# Side-chain replacements in a nanobody against a STAS domain-containing protein

The target, a STAS domain-containing protein from Chromobacteriaceae: MARARKKSDAQHSAPAALSTTPFQLTLSGEQTIYQAAELHQQLTEALGKHTAIQLELSCVSELDCAIAQVLIWLRGEAGARGVALEFIAPSQPVQDFIRLIGLQPLLPLEELAHGS

The starting nanobody, numbered sequentially rather than by an antibody scheme: QVQLVESGGGSVQAGGSLRLSCAASGVTSHIDMMGWFRQAPGKQREFVAAILVRSDTKYYADSVKGRFTITRDNAKNTMYLQMDSLKPEDTAVYYCNALVMDDTTEFGIYWGQGTQVTVSS

This is the structural model for those sequences.
């Protein structure tokens, strides 16, 4: 039985497989409950489309418990799916908040500060 | 409408145990994560523990690791916090929290009203 060769299908060769290009997202300004739903949606979509996610945090001026929980969720969900996850260049407000509420075991600042 | 109801708080002597419960109702799709935060008078709310519903992955703050155990009921909408070897420093209002995907409102973060835990020396 002969197999039909894929011919260049026309329009919209939509991505059919997970992208190997990291999903890059820069967070800036106040990251609080008011941003949580959109952030969660973006990250949920990225988890389904990419093998790596990079979250750039250098311009974040405020972090609250709601966003911290989204980040905890992201770390666990990425780990369960085998998606590589990096938190890049956390700003001083981010680092201070993580220490204040005791999240270092989940979002280790030493690991974030040294990159990779 | 999603509602979270905590129970099981109270007063105990140092070294004692308590078990907190958090029941979620009104969930129309699914819960992504449940957790516990606490707030002592004059302090900021701090993380205690979390459980990811899909993977059963559990996280604990360093201050409670080895003493507290978070679990979830097989019915999937009730979470527990077993608190052993309690210290006066554990005195706080404990809040449960859930990250809920709701098909009609996308994503929501919900908090309970809190339950008081008091540990006397």
């Amino acid at each position: 039985m002969a197999r039909a060769r894929k011919k260049s299908d026309a329009q919209h060769s939509a991505p059919a497989a997970l992208s190997t290009t990291p999903f890059q997202l820069t967070l800036s300004g106040e990251q609080t409950i008011y941003q949580a739903a959109e952030l969660h949606q973006q990250l949920t979509e990225a988890l389904g489309k990419h093998t790596a996610i990079q979250l750039e945090l250098s311009c974040v001026s405020e972090l609250d418990c709601a966003i911290a929980q989204v980040l905890i969720w992201l770390r666990g969900e990425a780990g369960a799916r085998g998606v590589a996850l990096e938190f890049i260049a956390p700003s001083q407000p981010v680092q201070d908040f993580i220490r204040l509420i005791g999240l270092q075991p989940l979002l280790p600042l030493e690991e974030l500060a040294h990159g990779s | 409408q999603v509602q979270l109801v905590e129970s099981g708080g109270g007063s105990v002597q140092a070294g004692g145990s308590l078990r907190l419960s958090c029941a979620a109702s009104g969930v129309t799709s699914h819960i992504d994560m449940m957790g516990w935060f606490r707030q002592a008078p004059g302090k900021q709310r701090e993380f205690v523990a979390a459980i990811l519903v899909r993977s059963d992955t559990k996280y604990y703050a360093d201050s409670v690791k080895g003493r507290f155990t978070i679990t979830r009921d097989n019915a999937k909408n009730t979470m527990y916090l077993q608190m052993d070897s309690l210290k006066p420093e554990d005195t706080a209002v404990y809040y449960c929290n859930a990250l809920v995907m709701d098909d009609t409102t996308e994503f929501g973060i919900y908090w309970g009203q809190g339950t008081q835990v008091t540990v006397s020396s």

All structures and outcomes described here are computed predictions, not laboratory measurements.

## Step 1: p.Leu52Tyr, p.Arg54Lys, p.Tyr59Phe and p.Leu99Pro

In the binder's CDR2, Leu52 lies against target Gly76 and Glu77, Arg54 forms a salt bridge with Glu77, and Tyr59 contacts Ile72 and Leu106 while hydrogen bonding to the Gly76 backbone. In CDR3, Leu99 meets target Gln69 and Trp73.

The variant is predicted to bind far worse than the starting baseline, and no reliable pose emerges. Losing the tyrosine hydroxyl or constraining the backbone with proline could each contribute.

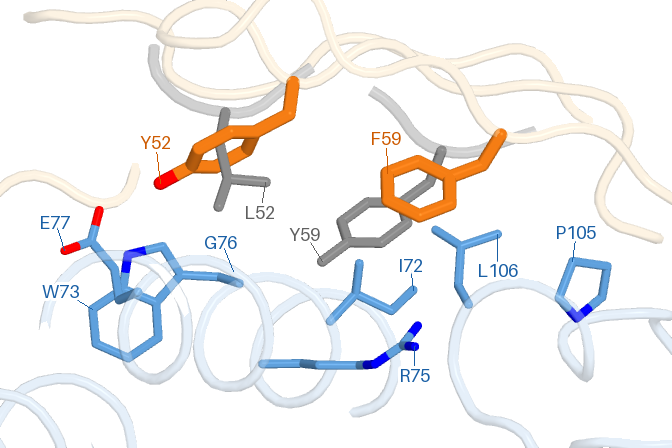
Replacements p.Tyr59Phe and p.Leu52Tyr near target Ile72, Gly76, Glu77 and Leu106, with old side chains gray, new ones orange and target residues blue. In every panel, a dashed line is a polar contact in that particular model; the description keeps to bonds found in a majority of the models.

## Step 2: p.Asp32Ser and p.Glu106Gly

Binder Asp32, in CDR1, hydrogen bonds to target His40, while binder Glu106, in CDR3, has no persistent partner.

Predicted binding is essentially unchanged, so the baseline stays. Ser32 only grazes target His40 and Trp73, and Gly106 remains unengaged. The hydrogen bond therefore seems dispensable, unless the glycine offsets its loss.

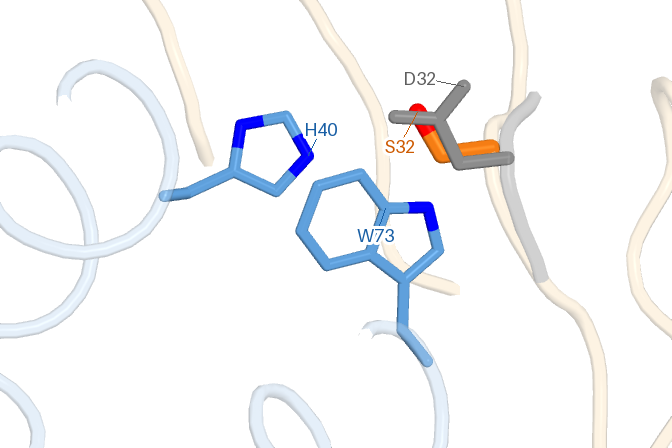
Replacement p.Asp32Ser beside target His40 and Trp73.

## Step 3: p.Asp32Tyr, p.Leu99Phe, p.Thr105Gly and p.Phe107Pro

Binder Asp32 bonds to target His40, and Leu99 contacts Gln69 and Trp73. Further along CDR3, Thr105 makes no lasting contact, while Phe107 covers target Ala36, Ala37 and His40.

This combination is expected to be a weaker binder and is set aside. Tyr32 rests on target His40, Phe99 meets His40, Val70 and Trp73, and Pro107 retains only Ala37. Binder Met33 also loses Trp73, and Phe37 loses Gln69. Reduced coverage at position 107 is one plausible cost.

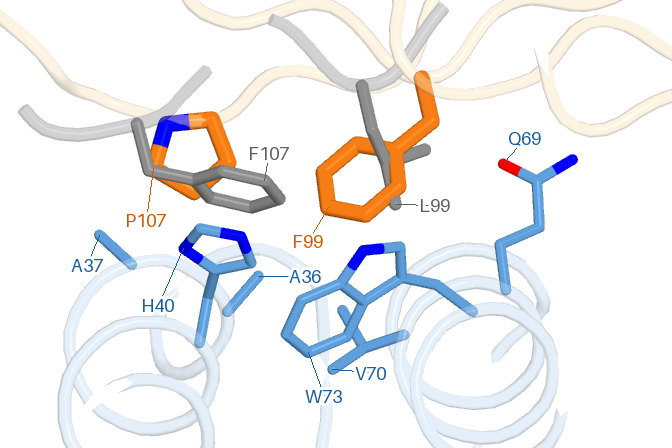
Replacements p.Leu99Phe and p.Phe107Pro with target Ala36, Ala37, His40, Gln69, Val70 and Trp73.

## Step 4: p.Asp32Thr

Binder Asp32, the hydrogen-bond partner of target His40, is replaced alone.

The variant is predicted to bind worse and is dropped. Thr32 leans on target Trp73, while binder Phe37, Tyr59 and Asp62 lose contact with target Gln69, Ile72 and Pro105, respectively. Since serine also gave up the hydrogen bond, the likelier cause is that branched threonine disturbs how the binder sits.

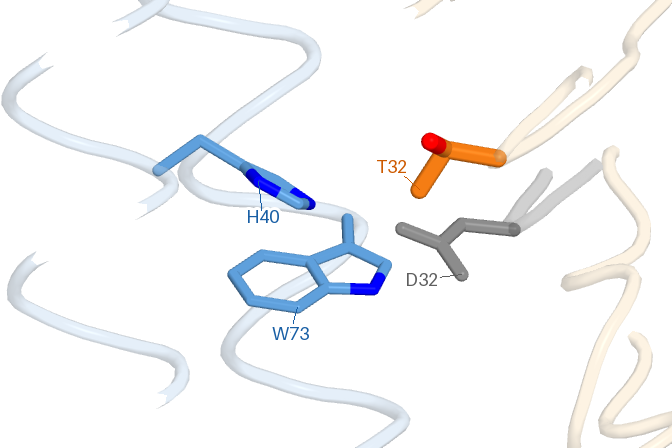
Replacement p.Asp32Thr near target His40 and Trp73.

## Step 5: p.Leu52Pro, p.Ser55Pro, p.Tyr59Asn and p.Glu106Ala

Binder Leu52 and Tyr59 flank target Gly76, and Ser55 just reaches Ala80. Binder Glu106 has no stable contact.

A far weaker binder is expected, and the baseline holds. The complex cannot be modelled with confidence. The prolines may distort CDR2, and asparagine offers much less packing surface than tyrosine.

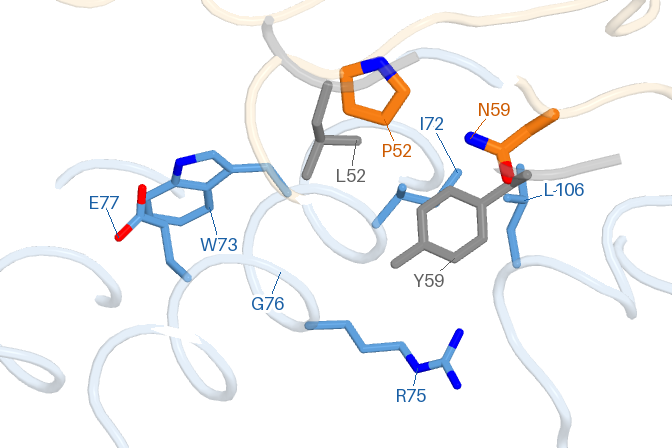
Replacements p.Tyr59Asn and p.Leu52Pro near target Ile72, Gly76, Glu77 and Leu106.

## Step 6: p.Arg54Lys

Binder Arg54 pairs with target Glu77 but also lies near the like charge of Arg81.

With lysine, the design is predicted to bind worse and is not kept. Lys54 hardly reaches Glu77, and new contacts from binder Phe107 to target Ile33 and from Ile109 to Cys65 do not compensate. Charge alone appears insufficient: arginine's longer reach and forked guanidinium group probably sustain the salt bridge.

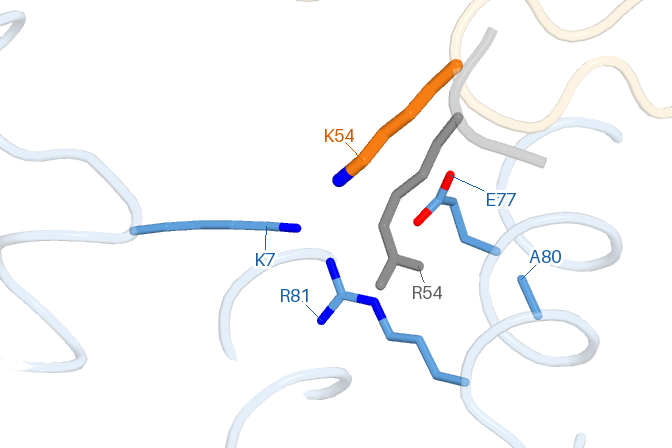
Replacement p.Arg54Lys with target Glu77, Ala80 and Arg81.

## Step 7: p.Met33Ser and p.Phe107Lys

Binder Met33, in CDR1, contacts target Gln69, Ile72 and Trp73. Phe107 lies over target Ala36, Ala37 and His40.

The pair is predicted to bind far worse and is discarded. No dependable pose is found. Both replacements put polar groups where hydrophobic side chains covered helical surface, so either could be responsible.

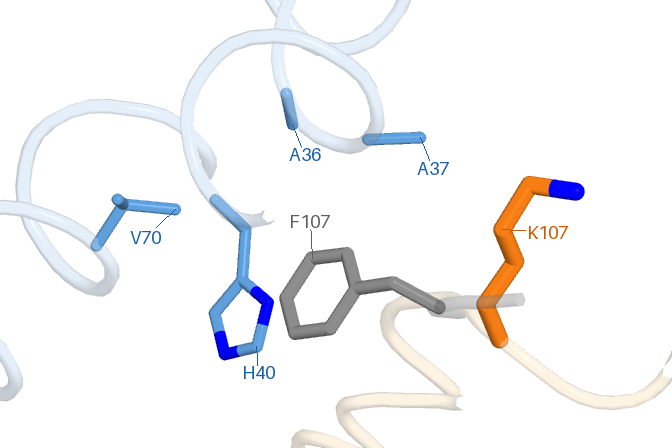
Replacement p.Phe107Lys, with the variant laid onto the earlier pose beside target Ala36, Ala37, His40 and Val70.

## Step 8: p.Arg54Phe, p.Tyr59Lys, p.Glu106Leu and p.Phe107Ala

These replacements affect the binder's Arg54 salt bridge, Tyr59 at target Ile72, Gly76 and Leu106, the unengaged Glu106, and Phe107 on the helix bearing target His40.

The result is expected to be a far weaker binder, leaving the baseline intact. Its placement is uncertain, plausibly because the salt bridge and the original aromatic contacts disappear together.

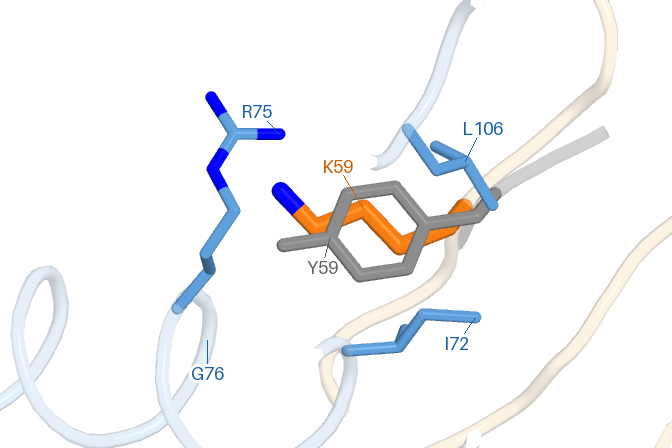
Replacement p.Tyr59Lys near target Ile72, Arg75, Gly76 and Leu106.

## Step 9: p.Asp32Gln and p.Tyr59His

Binder Asp32 hydrogen bonds to target His40. Tyr59 bonds to the target's Gly76 backbone and contacts Ile72 and Leu106.

This design is predicted to bind better and becomes the baseline, carrying both replacements. Gln32 brushes target Trp73, and His59 settles against Arg75 and Leu106. Both original hydrogen bonds are gone, so neither appears essential. The smaller ring may fit more comfortably, but the contacts do not clearly explain the gain.

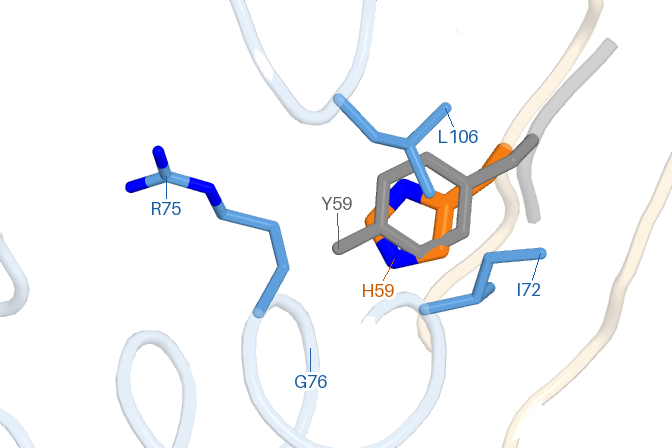
Replacement p.Tyr59His among target Ile72, Arg75, Gly76 and Leu106.

## Step 10: p.Met33Phe, p.Leu99Phe, p.Asp103Asn and p.Ile109Ser

In the new baseline, binder Met33, Leu99 and Ile109 all meet target Gln69. Met33 also contacts target Ile72 and Trp73, Leu99 contacts Val70 and Trp73, and Ile109 contacts Ile33 and Ala66. Binder Asp103, in CDR3, has no steady partner.

A stronger binder is expected, and the whole set enters the baseline. The pose shifts: both phenylalanines meet target Gln69, Phe99 reaches Ala66, and Ser109 only skims Ile33 and Gln69. Asn103 hydrogen bonds to target His40 and touches Gln41. Binder Phe37 trades target Gln69 for Ile101, while Phe47 gains Gly102 and Leu52 gains Ile72. The benefit may lie in this overall reseating and cannot be assigned to one replacement.

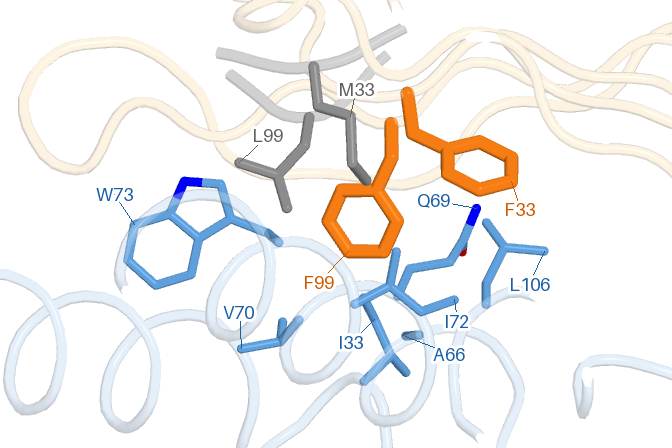
Replacements p.Leu99Phe and p.Met33Phe near target Ala66, Gln69, Val70, Ile72 and Trp73.

## Step 11: p.Met101Phe

Binder Met101, in CDR3, now lies among target His40, Gln69, Val70 and Trp73.

Phenylalanine here is predicted to bind far worse, so methionine stays. The ring keeps these partners except Gln69. Despite some gains elsewhere, binder Phe33 loses target Gln69, Phe37 loses Cys65, and Asn103 loses its bond to His40. Flexible methionine probably adapts to the space between the helices, whereas a rigid ring displaces its neighbours.

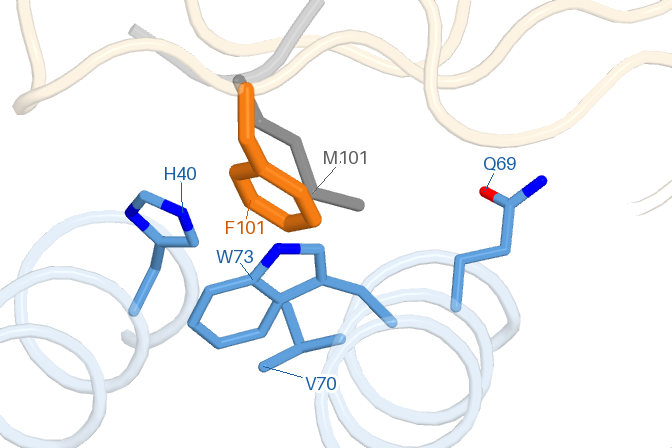
Replacement p.Met101Phe amid target His40, Gln69, Val70 and Trp73.

## Step 12: p.Gln32Leu, p.His59Tyr, p.Phe99Leu and p.Ser109Asn

Binder Gln32 rests on target Trp73, His59 on Leu106, and Phe99 on Ala66 and Gln69. Ser109 lightly touches target Ile33 and Gln69.

The variant is expected to be a far weaker binder and is not retained. Leu32 adds target His40, Leu99 keeps the same partners, and Tyr59 and Asn109 hydrogen bond to the Gly76 backbone and Gln69, respectively. However, binder Phe37, Arg54 and Met101 lose packing against target Ile101, Glu77 and Gln69. The added hydrogen bonds apparently cannot make up for a poorer overall fit.

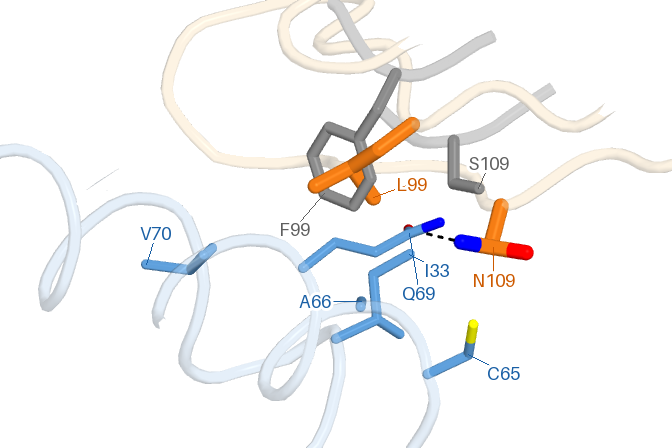
Replacements p.Phe99Leu and p.Ser109Asn near target Ile33, Cys65, Ala66 and Gln69.

## Step 13: p.Arg54Lys, p.Asn97Met, p.Phe99Ser and p.Asn103Ile

Binder Arg54 pairs with target Glu77. In CDR3, Asn97 and Asn103 hydrogen bond to target Gln69 and His40, respectively, and Phe99 covers Ala66 and Gln69.

The design is predicted to bind far worse, and the baseline stands. No credible pose remains. Lysine was already unfavorable alone, and stripping hydrogen-bonding groups and an aromatic ring from CDR3 probably compounds the loss.

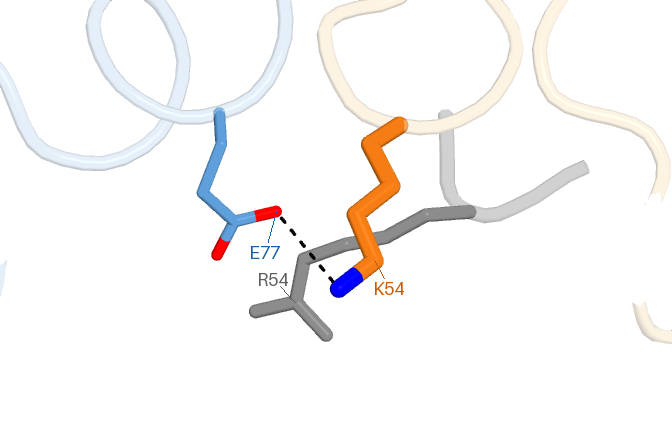
Replacement p.Arg54Lys beside target Glu77.

## Step 14: p.Phe99Leu and p.Phe107Pro

Binder Phe99 contacts target Ala66 and Gln69, while Phe107 spans Ala36, Ala37 and His40.

Predicted binding is far worse, and both phenylalanines are retained. Leu99 loses Ala66 and Pro107 loses His40. Binder Met101 also parts from target Gln69, and Asn103 from His40 and Gln41. Smaller side chains and a constrained backbone may loosen CDR3 as a whole.

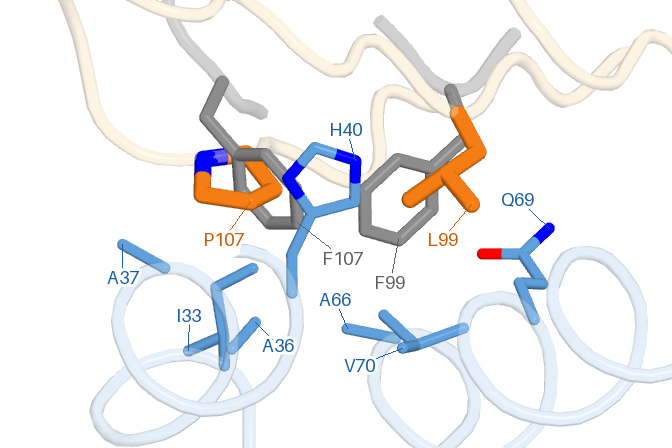
Replacements p.Phe107Pro and p.Phe99Leu with target Ala36, Ala37, His40, Ala66 and Gln69.

## Step 15: p.Gln32Asp

Binder Gln32 lies against target Trp73, and this replacement restores the starting residue.

The reversion is expected to be a stronger binder and becomes the baseline. Asp32 scarcely touches Trp73 and does not recover its bond to His40. Binder Ser109 gains a hydrogen bond to target Gln69, while Asn103 releases His40 and Gln41. The benefit seems indirect. It also hints that His59 drove the gain in step 9, although the surroundings have since changed.

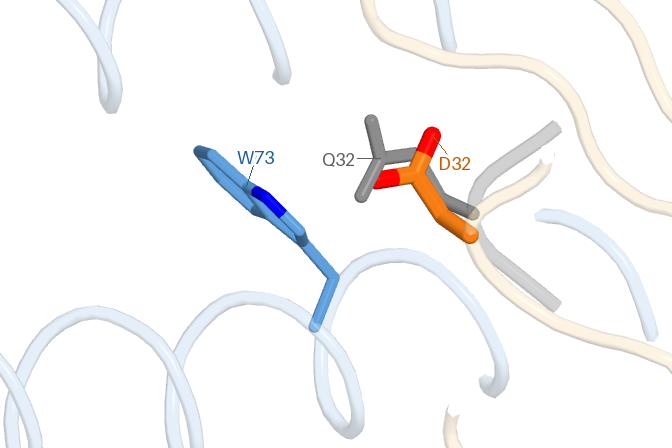
Replacement p.Gln32Asp next to target Trp73.

## Step 16: p.Phe33Lys

Binder Phe33 now makes only glancing contact with target Gln69 and Ile72.

The lysine variant is predicted to bind far worse and is dropped. It adopts a different pose, with Lys33 against the target's Ile33. A charge may be poorly accommodated near the middle of the original interface, even where direct contact is light.

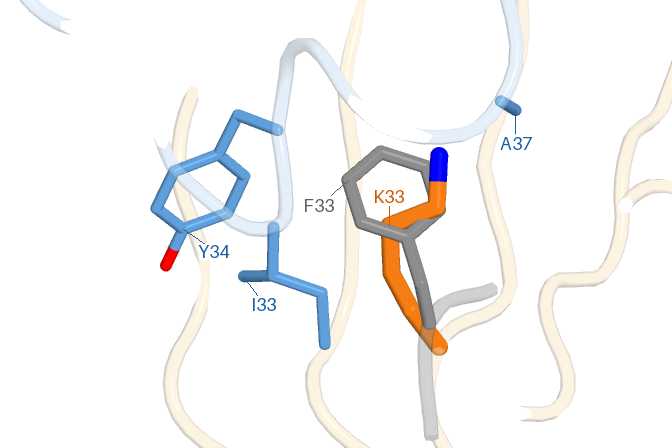
Replacement p.Phe33Lys, with the old binder laid onto the new pose near target Ile33, Tyr34 and Ala37.

## What the predictions favor

The best design comes from step 15. It carries p.Met33Phe, p.Tyr59His, p.Leu99Phe, p.Asp103Asn and p.Ile109Ser, has a confidently modelled interface, and is predicted to bind far better than the start.

Its sequence: QVQLVESGGGSVQAGGSLRLSCAASGVTSHIDFMGWFRQAPGKQREFVAAILVRSDTKHYADSVKGRFTITRDNAKNTMYLQMDSLKPEDTAVYYCNAFVMDNTTEFGSYWGQGTQVTVSS

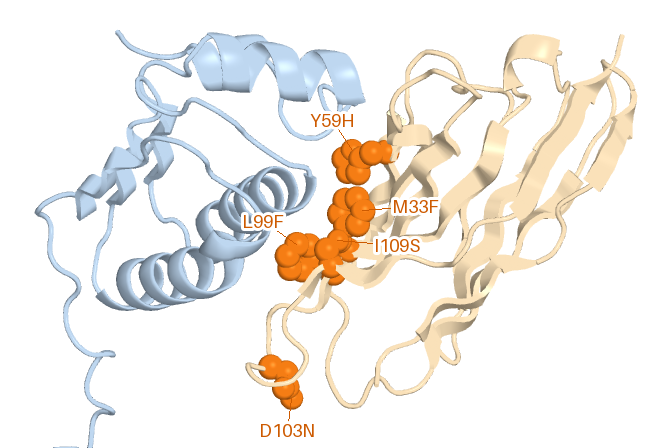
The final complex, with the target pale blue, the binder pale orange and side chains that differ from the start shown as orange spheres.

The predictions favor close hydrophobic coverage of the target's helices. In the binder's CDR3, this means flexible Met101 among target His40, Gln69, Val70 and Trp73, aromatic Phe99 over Ala66 and Gln69, and Phe107 over Ala36, Ala37 and His40. The small polar Asn97 and Ser109 supply hydrogen bonds to target Gln69.

In CDR2, the favored arrangement has arginine at 54 for target Glu77, leucine at 52 against Ile72 and Leu106, and histidine at 59 against Leu106. The framework contributes too, although it was never varied. Binder Phe47 makes a backbone hydrogen bond with target Ile101 and covers Gly102, Leu103 and Leu106. Binder Phe37 meets target Cys65 and Ile101, Gln44 meets Leu100, and Trp111 meets Cys65.

Single replacements argue against lysine at binder positions 33 and 54, phenylalanine at 101, and threonine or glutamine in place of Asp32. Prolines in the binding loops and the removal of Phe107 also accompany weaker predicted binding, though only in combinations. Throughout, the predictions favor a well-seated interface over any isolated extra hydrogen bond.